The surface covered by this binder lay on an antibiotic biosynthesis monooxygenase from Ponticaulis sp., where a helical stretch rich in glutamates and aromatic rings ran beside the edge of a strand. The binder was a nanobody of 120 residues. Nothing was measured in a lab: every structure and outcome here was computed.

The target sequence: MECAMLYLVARLTPQPDLFEETRTSVAGIVEPTRKEKGCLRFELHSDDEHLYLVEAWEDEAALEFHYAQDYTRMVMTANEARLEGPPRIEKMHLVA

The starting nanobody, numbered sequentially rather than by an antibody scheme: QVQLQESGGGLVQPGGSLRLSCTASESSARPYFVGWYRQISGKERELVARIIVRLERIDYSDSVKGRFTITRDNTKNTVYLQMNSLKRGDTAVYYCNAIVDLNDILQDIWGQGTQVTVSS

Backbone model:
């Protein structure tokens, strides 16, 4: 009976003059997120224009728990003023 | 593109009641959570109440526990906030907020806000 694990990529596009501030802010939630019971992967990557969160979760409830954490809500709220637009958050399937 | 439409705000006397509504534009959007935040003038937005759908958990801020009740009607794609025993300190702009999944794209969506004013 296969569990529905979730794989996500979130792409954030900071305003150019706010890139380093945004990167530091998002990086600050990596360690507490990795300690969440249902977090299987939470990595911050960069190509110096975008930030990418590469994520894996045990199930949708684990992801809901993450979105409910105060530190997550604080960063998402702060990013409203720092990003060029809403982040692009895509659910994906493992292929290989 | 999911949008949230709020209604139900207004002017009410202390001790009175109001019911806020928030309806999502896309019936196929699956919520992760839905709820209400408020912004009291001069302060940061703060949580009022939310439903975390799959965890079956409802969070209330301490300032509203016992006075406010959040409910969801899945058939109408609508979330309600029943506000009883209103106090002058409840005066704020109330924002509906949801994180929804539409076709494997997650969106964190805010309504435009509705003013609630508690004054005699």
């Amino acid at each position: 009976m296969e569990c529905a694990m979730l794989y996500l990529v979130a792409r954030l596009t900071p305003q150019p003059d706010l890139f380093e501030e945004t990167r530091t802010s998002v990086a600050g939630i990596v360690e507490p997120t990795r300690k969440e019971k249902g977090c299987l992967r939470f990595e911050l990557h960069s190509d110096d224009e975008h930030l990418y969160l590469v994520e894996a979760w045990e199930d949708e409830a684990a992801l809901e728990f993450h979105y409910a954490q105060d530190y997550t809500r604080m960063v998402m709220t702060a990013n409203e003023a720092r990003l060029e637009g809403p982040p692009r958050i895509e659910k994906m399937h493992l292929v290989a | 593109q999911v949008q949230l439409q709020e209604s139900g705000g207004g002017l009410v006397q202390p001790g009175g009641s109001l019911r806020l509504s928030c309806t999502a534009s896309e019936s196929s959007a699956r919520p992760y959570f839905v709820g209400w935040y408020r912004q009291i003038s001069g302060k940061e937005r703060e949580l009022v109440a939310r439903i975390i759908v799959r965890l079956e958990r409802i969070d209330y801020s301490d300032s509203v526990k016992g006075r406010f009740t959040i409910t969801r009607d899945n058939t109408k794609n609508t979330v309600y906030l029943q506000m009883n025993s209103l106090k002058r300190g409840d005066t704020a702009v109330y924002y509906c907020n949801a994180i929804v999944d539409l076709n494997d794209i997650l969106q964190d969506i805010w309504g435009q806000g509705t003013q609630v004013t508690v004054s005699s």

At the outset, the nanobody's CDR1 and CDR2 loops lay along the target helix from E60 to A68. CDR3 reached target R73 and M76 and made backbone hydrogen bonds with the strand at I89 and K91. This design was our first reference, meaning the best so far, on which each round was built.

## Round 1: R54K+D108E

Once R54K+D108E was made, the binder was predicted to grip far more loosely than the reference. In CDR2, R54 had formed salt bridges with target E60 and E64, while D108 in CDR3 had paired with target R73. Both charges survived, yet the variant could not be placed reliably, suggesting that reach and shape mattered at one or both sites.

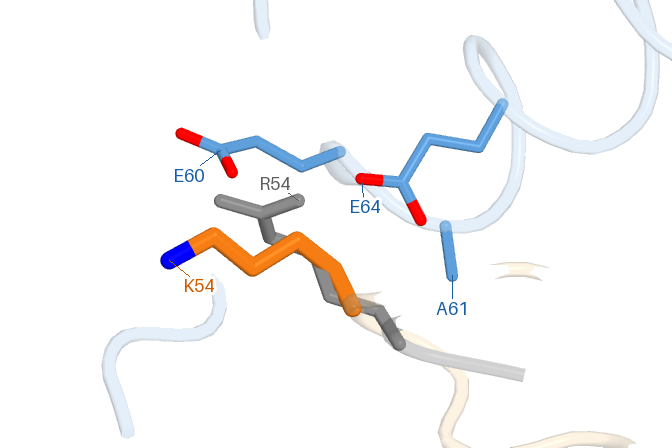
R54K is shown with the old side chain gray, the new one orange, and target E60, A61 and E64 blue. Here and below, any dashes link polar atoms that lie close in one sampled model; some don't hold up in repeat predictions, and the text doesn't count them.

## Round 2: R30V+R50F

So here was the deal with R30V+R50F: predicted binding was far worse. R30 in CDR1 had paired with target E60, and R50 in CDR2 had hydrogen-bonded to the backbone of target A68. Each arginine also sat near a positive target residue, but losing their polar contacts may have outweighed any relief from repulsion. No dependable structure emerged to check this.

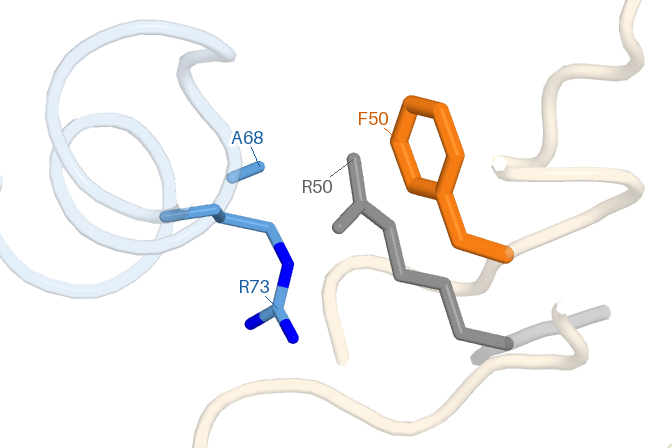
R50F is shown with target A68 and R73.

## Round 3: I105V+D108N

The complex with the I105V+D108N variant was modelled as far less tight than the reference. Within CDR3, position 105 moved from target E90 to P86. N108 stayed against target M76 but exchanged the R73 salt bridge for a hydrogen bond to E80. Binder Y32, F33 and R50 also lost helix contacts, so the cost may have been spread across the interface.

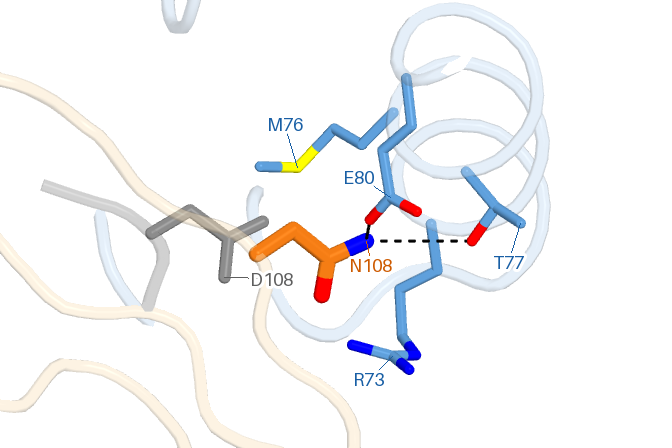
D108N is shown with target R73, M76, T77 and E80.

## Round 4: I52Q+I105V

In terms of predicted binding, I52Q+I105V made the binder far inferior to the reference. I52 in CDR2 had rested against target E64 and A68, and I105 against target E90. The new contacts were uncertain, but polar glutamine may have been a poor substitute for hydrocarbon lying against the helix.

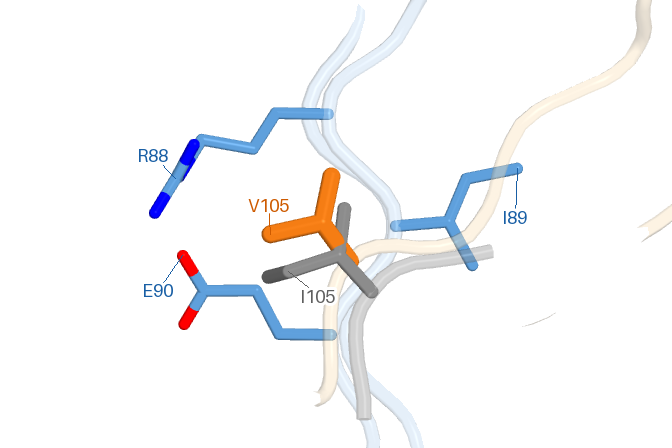
I105V is laid onto the earlier design's pose, beside target R88, I89 and E90.

## Round 5: Y32S+D101E

As for Y32S+D101E, the binder ended up with far worse predicted binding. Y32 in CDR1 had spanned target E60, L63, E64 and Y67, and D101 in CDR3 had paired with target K91. Serine could hardly cover the same area as a ring, a plausible cause, although no trustworthy arrangement emerged and the longer acid may have contributed.

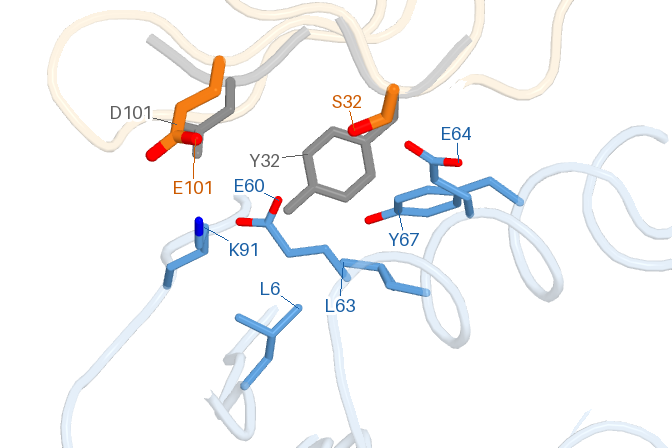
Y32S+D101E is laid onto the earlier design's pose, near target E60, L63, E64, Y67 and K91.

## Round 6: P31N+I99V

With P31N+I99V in place, the expected grip was far looser than the reference's. P31 in CDR1 had only grazed target E64, whereas I99 in CDR3 had nestled against target Y67 and M76. The variant's position was unresolved. Losing proline may have loosened the loop, or the shorter valine may have left a gap.

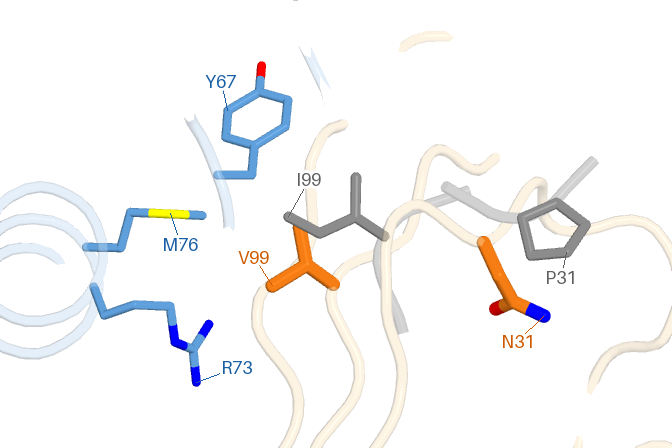
P31N+I99V is shown with target Y67, R73 and M76.

## Round 7: I99F+I105V

The story with I99F+I105V was that it bound far worse in the prediction. One mutation put a ring where isoleucine had met target Y67 and M76, and the other trimmed the side chain beside target E90. Both kept CDR3 hydrophobic, and without a credible complex, the contacts did not explain the loss.

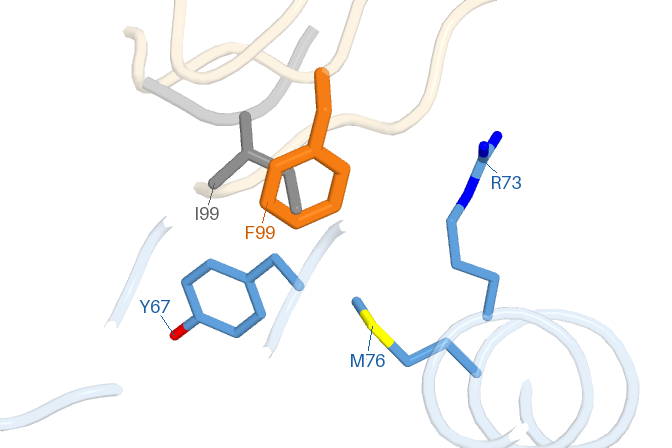
I99F is shown with target Y67, R73 and M76.

## Round 8: L55D+L106M

The complex with L55D+L106M was computed to hold far less tightly than the reference. L55 in CDR2 had leaned on target F65, and L106 in CDR3 had sat among target Y67, I89 and K91. No reliable placement was found. A charge beside a phenyl ring and an acidic helix was plausibly costly, and flexible methionine may have fitted less snugly than leucine.

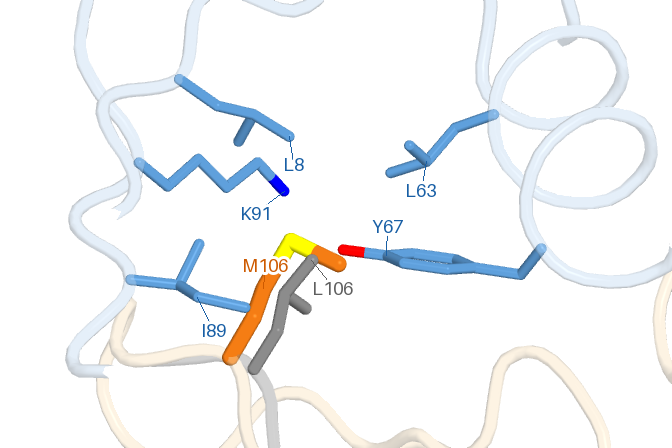
L106M is shown with target L8, L63, Y67, I89 and K91.

## Round 9: R30V+F33G

For predicted binding, R30V+F33G left the binder far behind the reference. These CDR1 mutations removed the salt bridge to target E60 and the ring that had lain against target Y67 and R73. Glycine probably left a cavity and a floppier backbone, but the new contacts were unclear and neither mutation was tested alone.

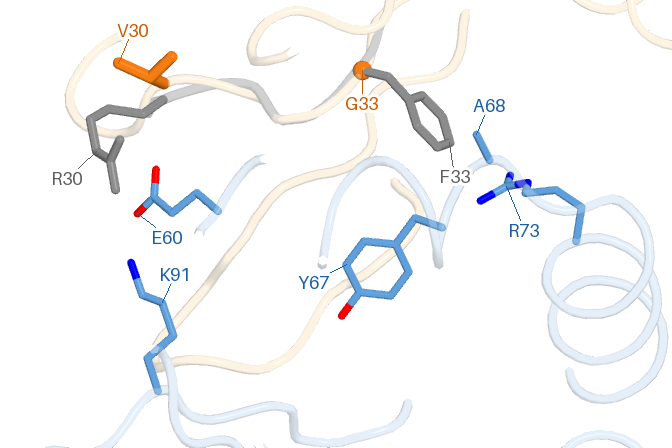
R30V+F33G is laid onto the earlier design's pose, near target E60, Y67, A68, R73 and K91.

## Round 10: I52G+I99L

As for I52G+I99L, modelled binding ended up far worse. G52 kept no stable contact where isoleucine had met target E64 and A68. The binder shifted, and L99 lay against target M74, T77 and A78 instead of Y67 and M76. The salt bridge from framework R45 to target E80 also disappeared. One or both isoleucines had apparently helped keep the binder in register.

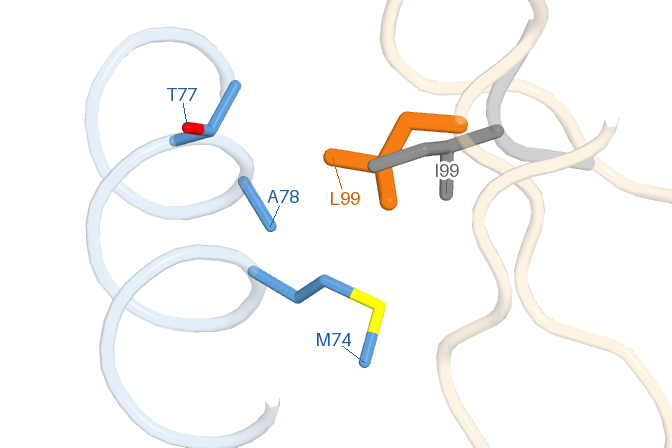
I99L is shown with target M74, T77 and A78, with the old binder laid onto the new pose.

## Round 11: I52L+I105V

Once I52L+I105V was made, the binder was predicted to grip more tightly than the reference. L52 kept the contact with target E64 but let go of A68, and V105 only brushed target I89 and E90. Binder Y32 gained a hydrogen bond to target E60 while losing touch with Y67, and the salt bridges from binder R54 to target E64 and binder D104 to target K91 were lost.

Those contacts alone did not explain the gain. Still, this variant differed from round 4 only at position 52, so leucine was clearly favored over glutamine, perhaps because it stayed hydrophobic. Both mutations were carried into the new reference.

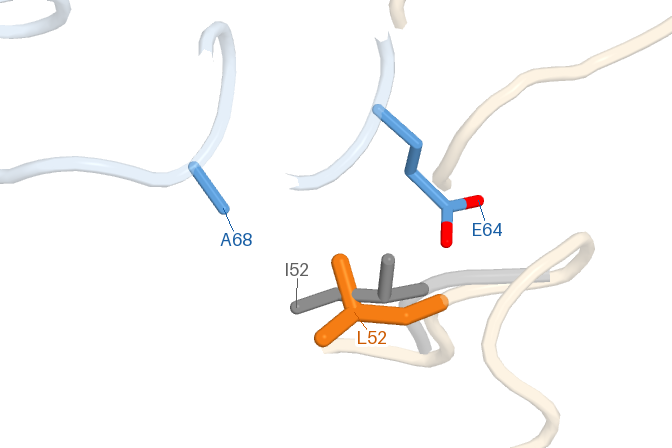
I52L is shown with target E64 and A68.

## Round 12: R50Y+L52Y

Here was the deal with R50Y+L52Y: it was expected to bind worse. Binder R50 and L52 had touched target A68 and E64, respectively. The nanobody now sat differently, with both tyrosines hydrogen-bonding to the backbone of target G85 and Y52 also meeting target E80. Two large rings may have been too bulky for the original seat. The reference stood.

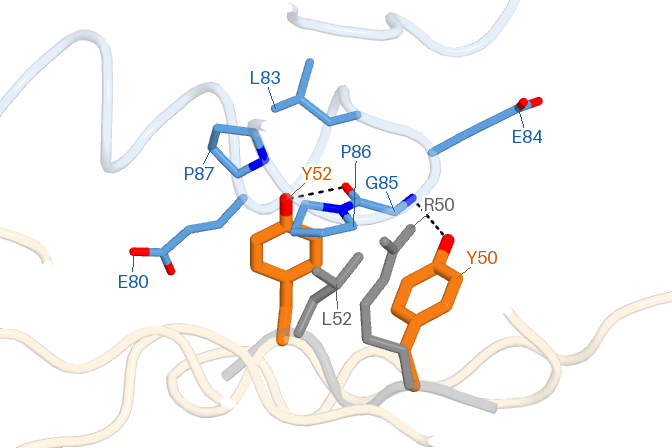
R50Y+L52Y is shown near target E80 and G85, with the old binder laid onto the new pose.

## Round 13: I99F+D108N

The complex with I99F+D108N was predicted to hold more tightly than the reference. F99 kept the contact with target Y67, now ring against ring. N108 replaced the salt bridge to target R73 with a hydrogen bond and stayed against M76. Elsewhere, binder Y32 gained a hydrogen bond to target K91, and binder L106 reached target L63. Target E60 lost its salt bridge with binder R54, but also its unfavorable closeness to binder D101.

Each mutation had appeared in a much poorer variant, in round 7 or round 3. Their value therefore seemed to depend on each other, on L52, or on both. The pair joined the reference.

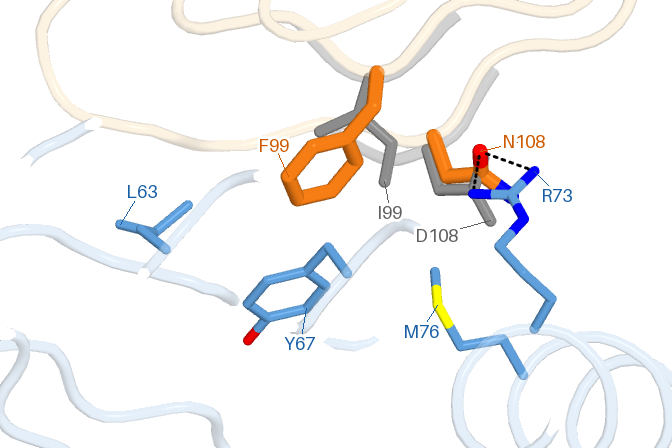
I99F+D108N is shown with target L63, Y67, R73 and M76.

## Round 14: L55P+L106F

In terms of computed binding, L55P+L106F was far inferior to the reference. Binder L55 had touched target A61 and F65, with its backbone hydrogen-bonded to E64. Binder L106 had contacted target L63 and paired with the backbone of I89. Proline lacks an amide hydrogen to donate, and phenylalanine may have crowded the strand, but the modelled complex was too uncertain to confirm either idea.

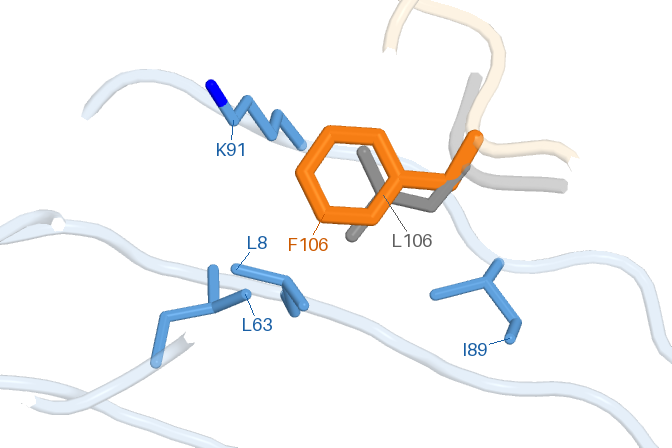
L106F is laid onto the earlier design's pose, among target L8, L63, I89 and K91.

## Round 15: Y32D+D101S

As for Y32D+D101S, predicted binding ended up far worse, with no settled placement. Binder Y32 had hydrogen-bonded to target E60 and K91, and binder D101 had formed a salt bridge with that same lysine. Aspartate at 32 probably faced repulsion from target E60 and E64, while serine at 101 gave up the charge pairing.

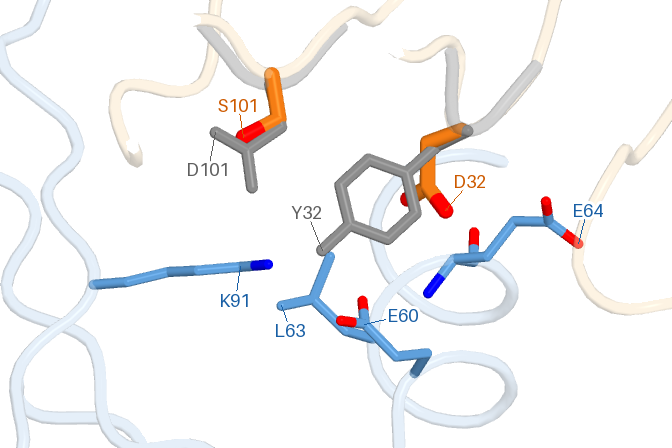
Y32D+D101S is laid onto the earlier design's pose, beside target E60, L63, E64 and K91.

## Round 16: R50V+L55Y

Once R50V+L55Y was made, the modelled grip was far looser than the reference's. Y55 preserved leucine's contacts with target A61, E64 and F65, but V50 lost the hydrogen bond to target A68 and found no lasting partner. The binder shifted, regaining some earlier contacts while its Y32 came away from target E60. Losing R50 may have mattered most, though the pair left that unproven.

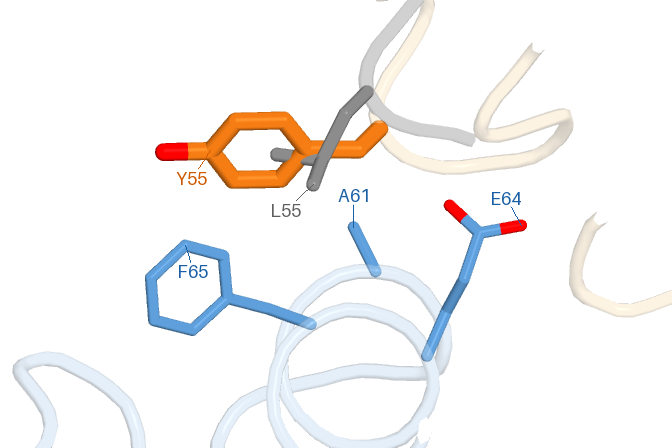
L55Y is shown with target A61, E64 and F65.

## What the predictions favored

The best design came from round 13 and carried I52L+I99F+I105V+D108N. It was predicted to bind far better than the start, with a confidently modelled interface.

Its sequence: QVQLQESGGGLVQPGGSLRLSCTASESSARPYFVGWYRQISGKERELVARILVRLERIDYSDSVKGRFTITRDNTKNTVYLQMNSLKRGDTAVYYCNAFVDLNDVLQNIWGQGTQVTVSS

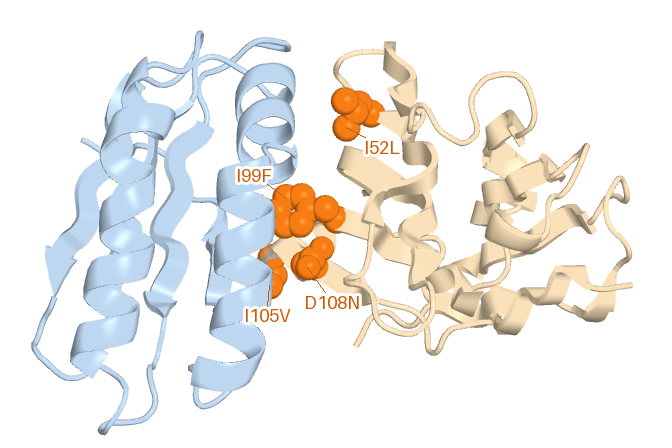
The whole final complex is shown with the target pale blue, the binder pale orange, and side chains that differ from the start as orange spheres.

Because mutations came in pairs, the lessons for single positions remained inferences. Along the target helix, the predictions favored aromatic binder residues: Y32 linking target E60 and K91, with F33 and F99 against target Y67. In CDR2 they favored leucines at 52 and 55, arginines at 50 and 54, and a backbone from 53 to 55 free to hydrogen-bond with target E64. In CDR3 they favored L106 against the strand, D101 and D104 at target K91, and a short polar side chain at 108 facing target R73, with asparagine doing well alongside L52, F99 and V105.

They disfavored pairs that stripped the CDR1 rings, replaced R50 or L106, put glycine or glutamine at 52, or added acids beside the target's glutamates. Even conservative swaps could be costly, so the predictions favored judging each side chain together with its neighbors.